Side-chain swaps in a nanobody against a Blautia leucine-rich repeat protein

The target is a leucine-rich repeat domain-containing protein from Blautia, or possibly one domain of it: MTAIQDKAFYRNEDIVNVTIGNNVVNVGKYAFYQCSGLETVKFGKRVAIINTCAFTQCPNLENVTLPSSIRKIGAKAFYQCTSIKIFKINGSALEYVGKKGLAINKTVTLRLPKKPYSSYRKLIKASSVYVKTKFVKF

The starting binder is a nanobody (VHH) of 116 residues: QVQLVESGGGLVQPGGRLRLSCAASGFTSSIDSMQWYRQSPGTERELVAAILLDINLTDYGDSVKGRFTISRDNAKTTVYLEMNSLKPEDTATYYCSAEYDFKEYWGRGTQVTVSS

The site consists of target loops rich in lysine and tyrosine. At the start, binder Asp32, Asp59 and Glu104 form salt bridges with target Lys29, Lys100 and Lys99, respectively, while other side chains from the binder's CDR2 and CDR3 loops rest against the surface. Numbering runs sequentially along each chain and follows no antibody scheme. Nothing here is measured: every structure and every effect on binding is a prediction.

The first design makes the CDR2 swap p.Ile55Phe, which is predicted to be strongly deleterious. Binder Ile55 lies against target Tyr30 and Tyr33, whereas the variant cannot be placed reliably on the target. An aromatic ring may seem a natural partner for tyrosines, but it is probably too bulky here.

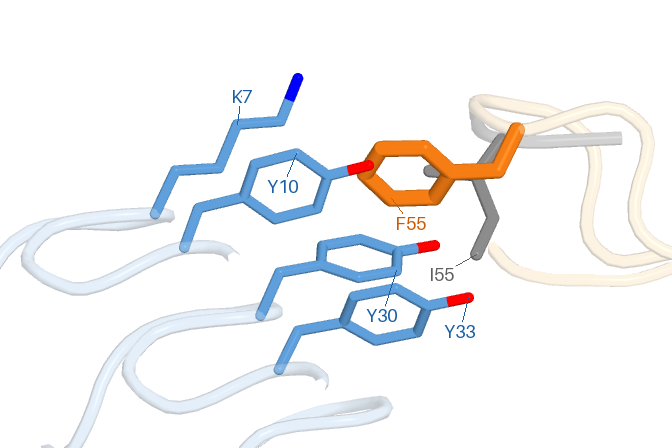
The p.Ile55Phe swap, with the old side chain in gray, the new one in orange, and target Lys7, Tyr10, Tyr30 and Tyr33 in blue. These views use one predicted model apiece and draw its polar contacts as dashes; the text counts only contacts that most of the models share.

In CDR3, p.Glu99Asp is predicted to be deleterious relative to the starting design. Binder Glu99 leans on target Lys99 and hydrogen-bonds to its backbone; with aspartate, the binding mode becomes uncertain. The charge is unchanged, which suggests that a side chain one methylene shorter lacks the necessary reach.

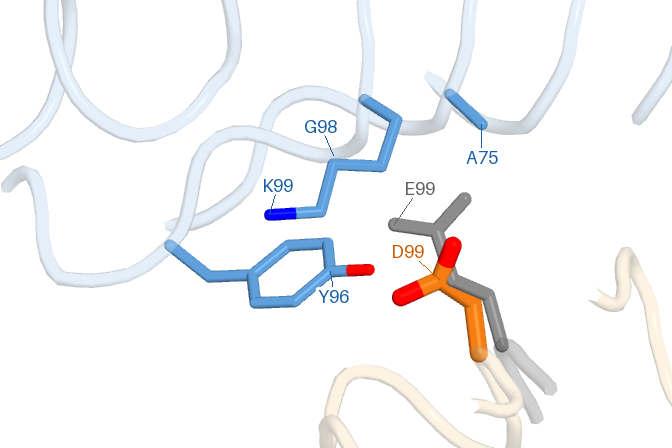
The p.Glu99Asp swap near target Tyr96, Gly98 and Lys99.

Pairing p.Asp54Glu in CDR2 with p.Asp101Asn in CDR3 is predicted to be neutral. Binder Glu54 keeps the contact with target Tyr30 and adds a salt bridge to target Lys7, while binder position 101 has no consistent partner in either form. Exposed salt bridges often barely repay the cost of displacing water, which may apply here. Neither swap is kept.

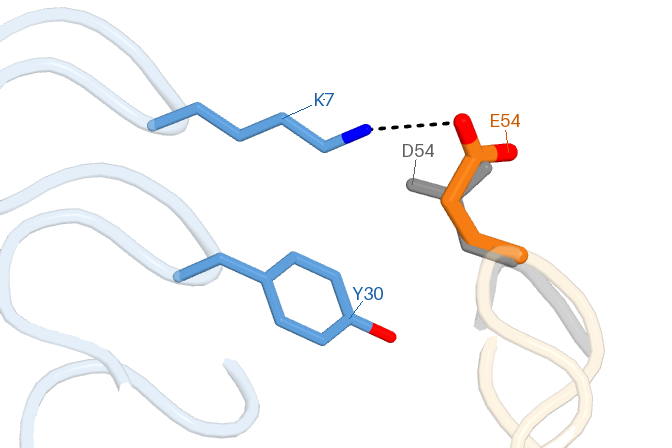
The p.Asp54Glu swap beside target Lys7 and Tyr30.

For p.Phe102Glu in CDR3, the predicted effect is strongly deleterious. The ring of binder Phe102 sits among target Ile49, Asn51, Lys72 and Tyr96, and no dependable complex emerges with glutamate. Despite the nearby lysine, this patch appears to need a broad nonpolar surface more than a negative charge.

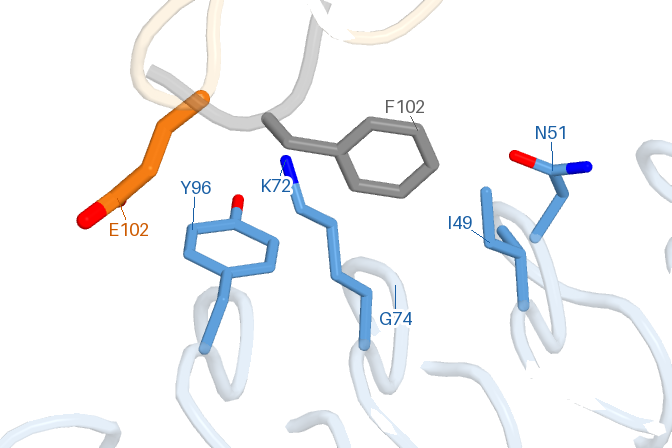
The p.Phe102Glu swap among target Ile49, Asn51, Lys72 and Tyr96.

A design combining p.Asn56Gly in CDR2 with p.Tyr100His in CDR3 is predicted to be beneficial. Neither position holds a lasting contact with the target, before or after, although binder Glu99 now also rests on target Gly98. A change in loop shape is plausible, but the contacts do not settle the cause, and neither swap can be credited alone. With both, this becomes the best design so far.

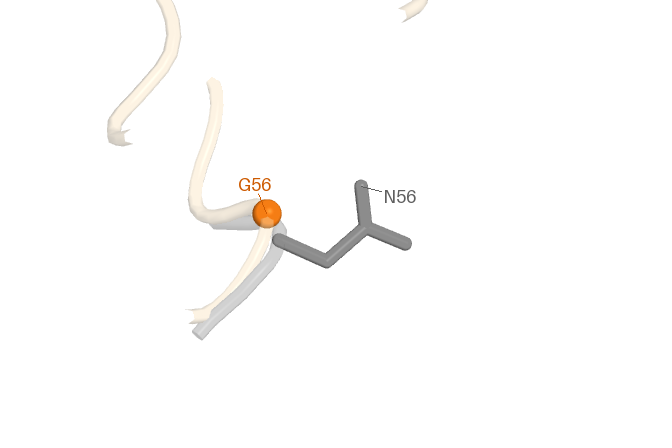
The p.Asn56Gly swap, with no target residue near enough to draw.

Built on that design, p.Asp59Gly in CDR2 is predicted to be strongly deleterious. Binder Asp59 hydrogen-bonds to target Tyr79 and lies against target Lys100, forming a salt bridge. The glycine variant has no trustworthy placement, probably because it loses these polar links and may also loosen the backbone.

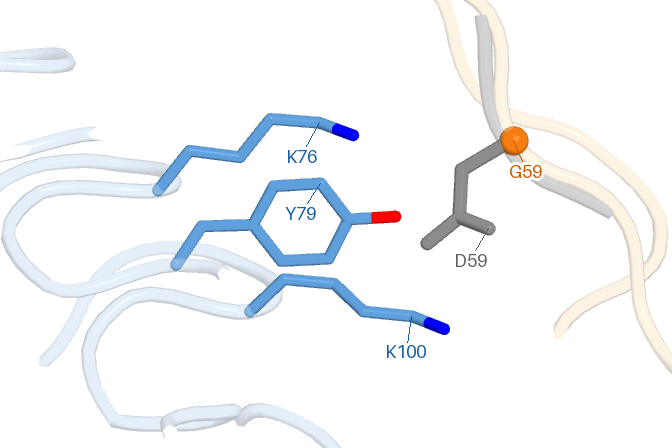
The p.Asp59Gly variant overlaid on the earlier pose, with target Lys76, Tyr79 and Lys100.

The CDR3 swap p.Phe102Arg is predicted to be strongly deleterious. Where phenylalanine fits against target Ile49, Asn51, Lys72 and Tyr96, arginine leaves the complex ill defined. It is large and has a flat end, but it is also charged, and target Lys72 may repel it. Size alone does not seem to replace the ring.

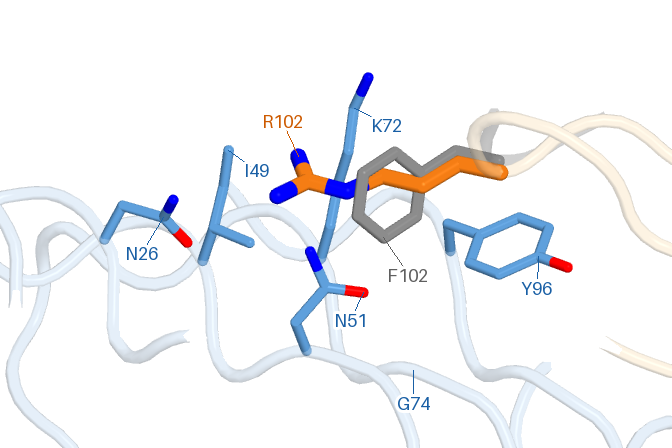
The p.Phe102Arg variant overlaid on the earlier pose, with target Ile49, Asn51, Lys72 and Tyr96.

In CDR1, p.Ser33Ala is predicted to be neutral. Binder Ser33 only grazes target Ala75, and alanine makes no persistent contact. Elsewhere, binder Ile55 picks up target Tyr10, while binder Glu99 loses its hydrogen bond to target Tyr96 and its contact with target Gly98. These shifts may offset each other, and serine stays.

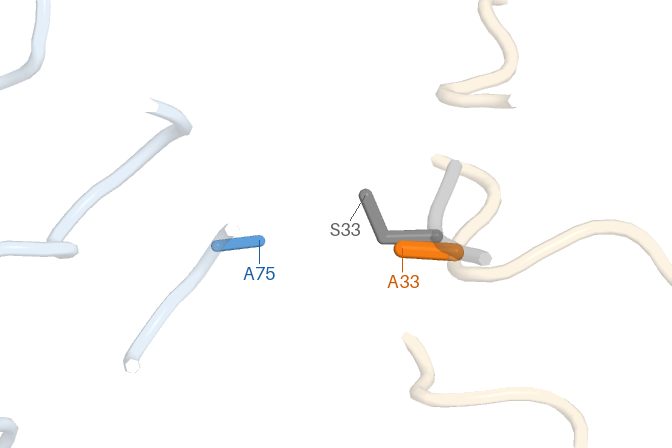
The p.Ser33Ala swap next to target Ala75.

Another CDR1 swap, p.Ser29Gly, is predicted to make little difference. Neither residue engages the target steadily, which likely explains the tolerance. Binder Leu57 gains a contact with target Tyr33 without a clear benefit, so the best design so far is unchanged.

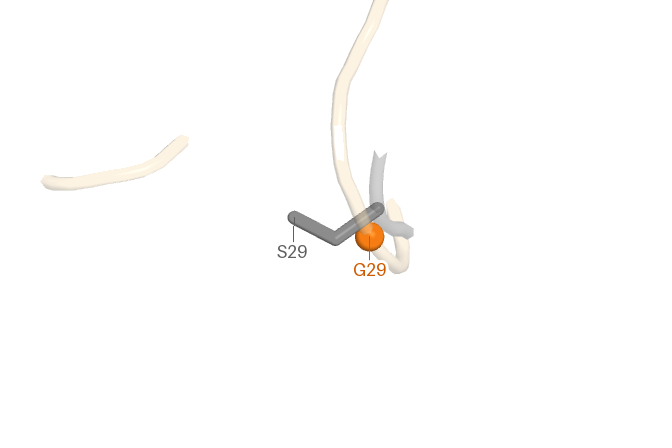
The p.Ser29Gly swap, with no target residue within drawing range.

The next design carries p.Leu52Ile in CDR2 and is predicted to be strongly beneficial. Leucine touches target Cys53 and Lys76; isoleucine keeps these and adds target Tyr30 and Thr52. Binder Leu57 also settles against target Tyr79. The isomers are equal in size, so the gain probably comes from shape, with branching nearer the backbone fitting this surface better. This is now the best design so far.

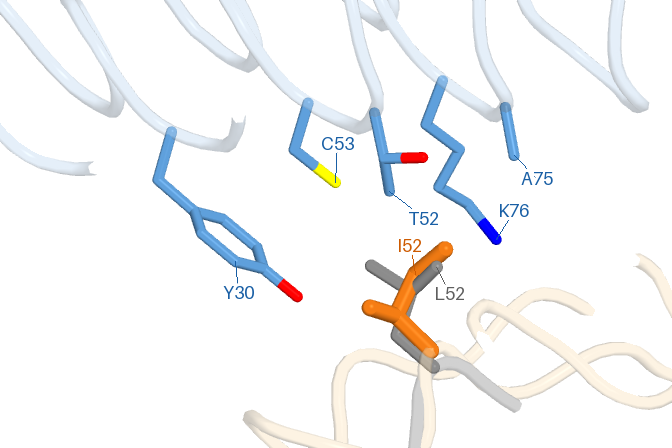
The p.Leu52Ile swap among target Tyr30, Thr52, Cys53 and Lys76.

Tried again on this background, p.Phe102Glu is predicted to be strongly deleterious. Binder Phe102 still occupies the patch formed by target Ile49, Asn51, Lys72 and Tyr96, and glutamate again yields no reliable arrangement. Better packing in CDR2 apparently cannot make up for losing the CDR3 ring.

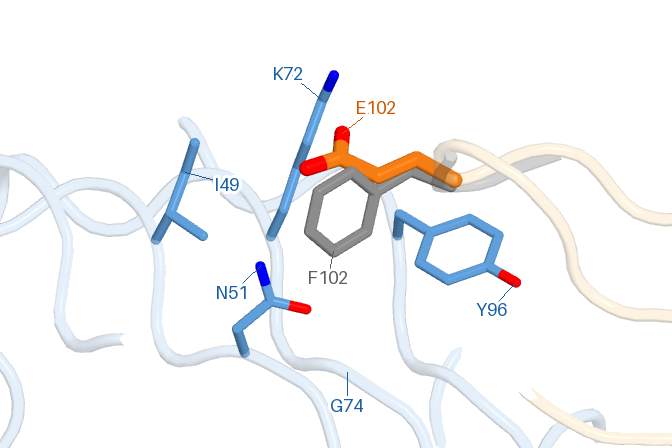
The p.Phe102Glu variant overlaid on the earlier pose, with target Ile49, Asn51, Lys72 and Tyr96.

Together, p.Ser33Ile in CDR1 and p.Leu57Ile in CDR2 are predicted to be strongly deleterious. Binder Ile33 presses against target Thr52 and Ala75, but binder position 57 gives up target Lys76 and Tyr79 and merely brushes target Tyr33. Binder Ile52 also loses target Thr52, and binder Tyr37, in the framework, loses its hydrogen bond to target Lys99. Crowding by the first swap, a poorer fit from the second, or both could be responsible.

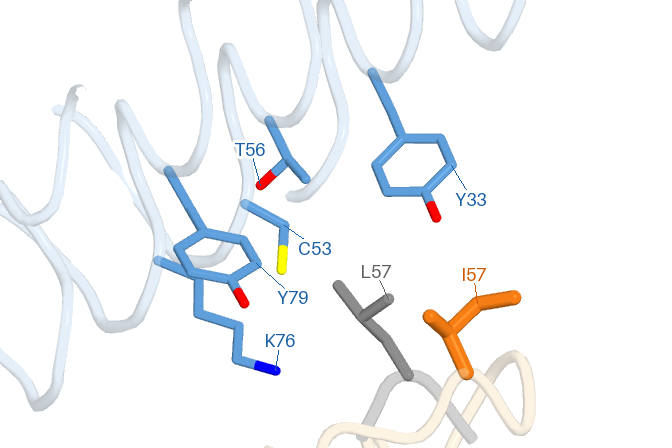
The p.Leu57Ile swap near target Tyr33, Lys76 and Tyr79.

Within CDR3, the combination of p.Glu99Leu and p.Phe102Thr is predicted to be strongly deleterious. A leucine side chain cannot make the hydrogen bonds of binder Glu99 to target Tyr96 and the target Lys99 backbone, and threonine offers much less surface than phenylalanine to the patch around target Ile49. No convincing complex results, and the share of each swap is unknown.

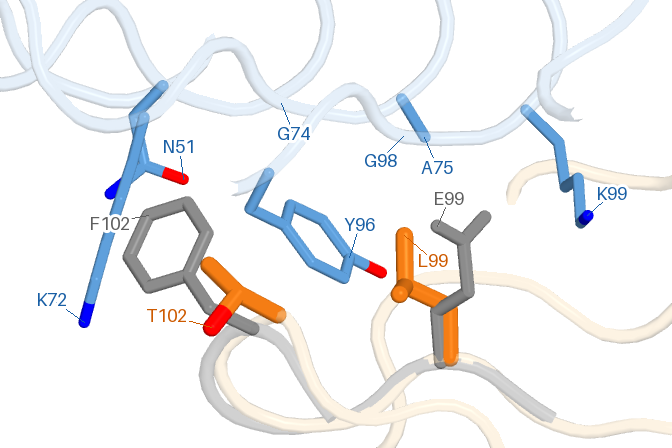
The p.Glu99Leu and p.Phe102Thr variant overlaid on the earlier pose, with target Asn51, Lys72, Tyr96 and Lys99.

With p.Asp32Gly in CDR1 and p.Asp59His in CDR2, the predicted effect is strongly deleterious. The aspartates pair with target Lys29 and Lys100, respectively, and the latter also hydrogen-bonds to target Tyr79. The variant finds no settled position, plausibly because it removes negative charge facing a lysine-rich site.

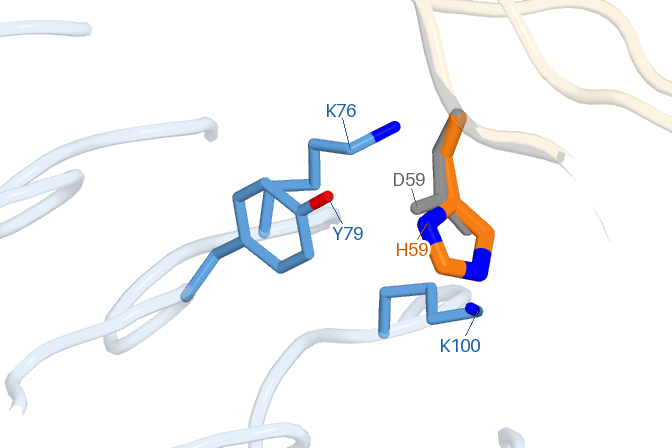
The p.Asp59His swap overlaid on the earlier pose, with target Lys76, Tyr79 and Lys100.

The CDR2 swap p.Ala50Asn is predicted to be beneficial. Alanine just reaches target Lys76, while the longer, polar asparagine also lightly touches target Lys99 and Lys100. Binder Asp32 gains a hydrogen bond to target Thr52. Since the direct contacts are faint, part of the benefit may be indirect. The swap joins the best design so far.

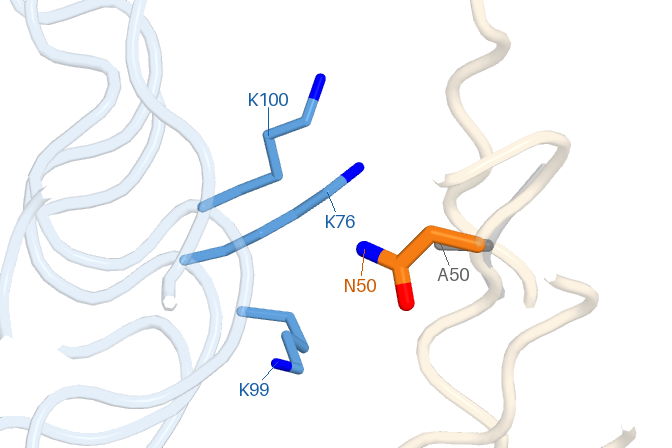
The p.Ala50Asn swap facing target Lys76, Lys99 and Lys100.

Adding p.Asp32Ser in CDR1 and p.Glu99Tyr in CDR3 is predicted to be strongly deleterious. Serine cannot reproduce the salt bridge from binder Asp32 to target Lys29, and tyrosine puts a bulky, uncharged ring where binder Glu99 meets target Tyr96, Gly98 and Lys99. The complex is too uncertain to show new contacts, and either swap could account for the loss.

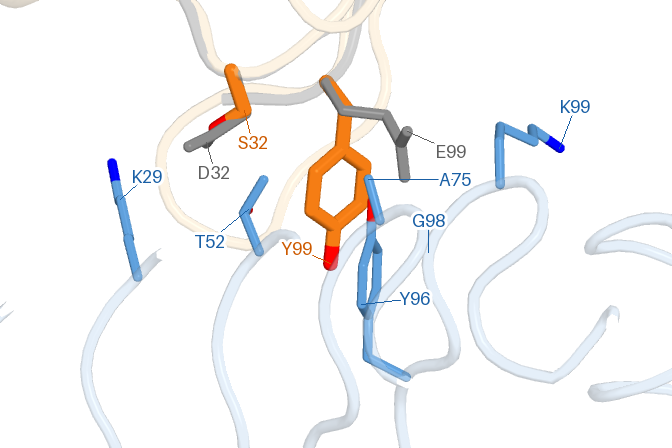
The p.Asp32Ser and p.Glu99Tyr variant overlaid on the earlier pose, with target Lys29, Thr52, Tyr96 and Lys99.

In CDR2, p.Ile52Tyr is predicted to be strongly deleterious. Tyrosine retains target Thr52, Cys53 and Lys76 but loses target Tyr30. Binder Asp32 also loses its hydrogen bond to target Thr52, and binder Gln35 and Leu57 no longer rest on target Lys99 and Lys76, respectively. The larger ring probably wedges neighboring parts of the interface apart, and isoleucine stays.

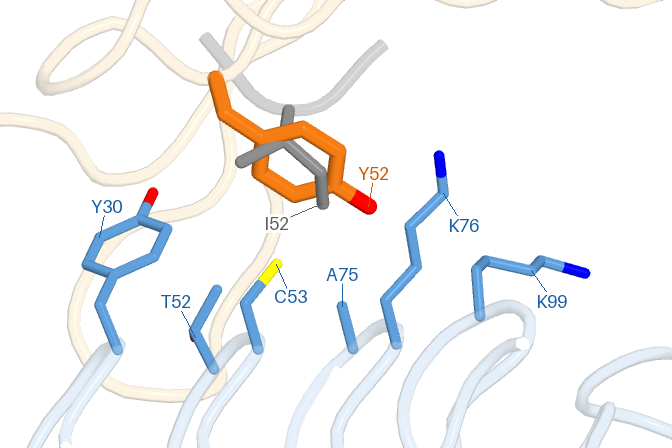
The p.Ile52Tyr swap among target Tyr30, Thr52, Cys53 and Lys76.

The best design overall carries p.Ala50Asn, p.Leu52Ile, p.Asn56Gly and p.Tyr100His. It is predicted to be far better than the start, and its interface is modelled with confidence.

Its sequence is: QVQLVESGGGLVQPGGRLRLSCAASGFTSSIDSMQWYRQSPGTERELVANIILDIGLTDYGDSVKGRFTISRDNAKTTVYLEMNSLKPEDTATYYCSAEHDFKEYWGRGTQVTVSS

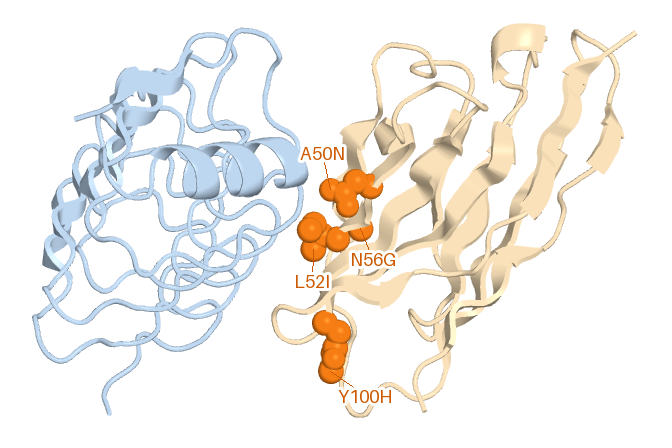
The final complex, with the target in pale blue, the binder in pale orange, and side chains that differ from the start as orange spheres.

For this target, the predictions favor acidic side chains facing the lysines. In the final model, binder Asp32 pairs with target Lys29, binder Asp54 with target Lys7, binder Asp59 with target Lys76 and Lys100, and binder Glu104 with target Lys99. Binder position 99 favors the full length of glutamate, which reaches target Tyr96 and the target Lys99 backbone, whereas binder position 54 appears to accept either acid.

They also favor closely fitted nonpolar side chains on the binder: phenylalanine at 102 for the patch around target Ile49, isoleucine at 52 against target Tyr30 and Cys53, and isoleucine at 55 against target Tyr30 and Tyr33. Keeping a small residue at binder position 33 and leucine at 57 looks prudent, although the leucine is never swapped alone. Binder Asn50 is favored, as are Gly56 and His100 taken together.

The changes to avoid, according to the predictions, are aromatic rings at binder positions 52 and 55, a charge of either sign at 102, shortening Glu99 and removing Asp59. Removing binder Asp32 is also suspect, though that evidence comes only from paired swaps.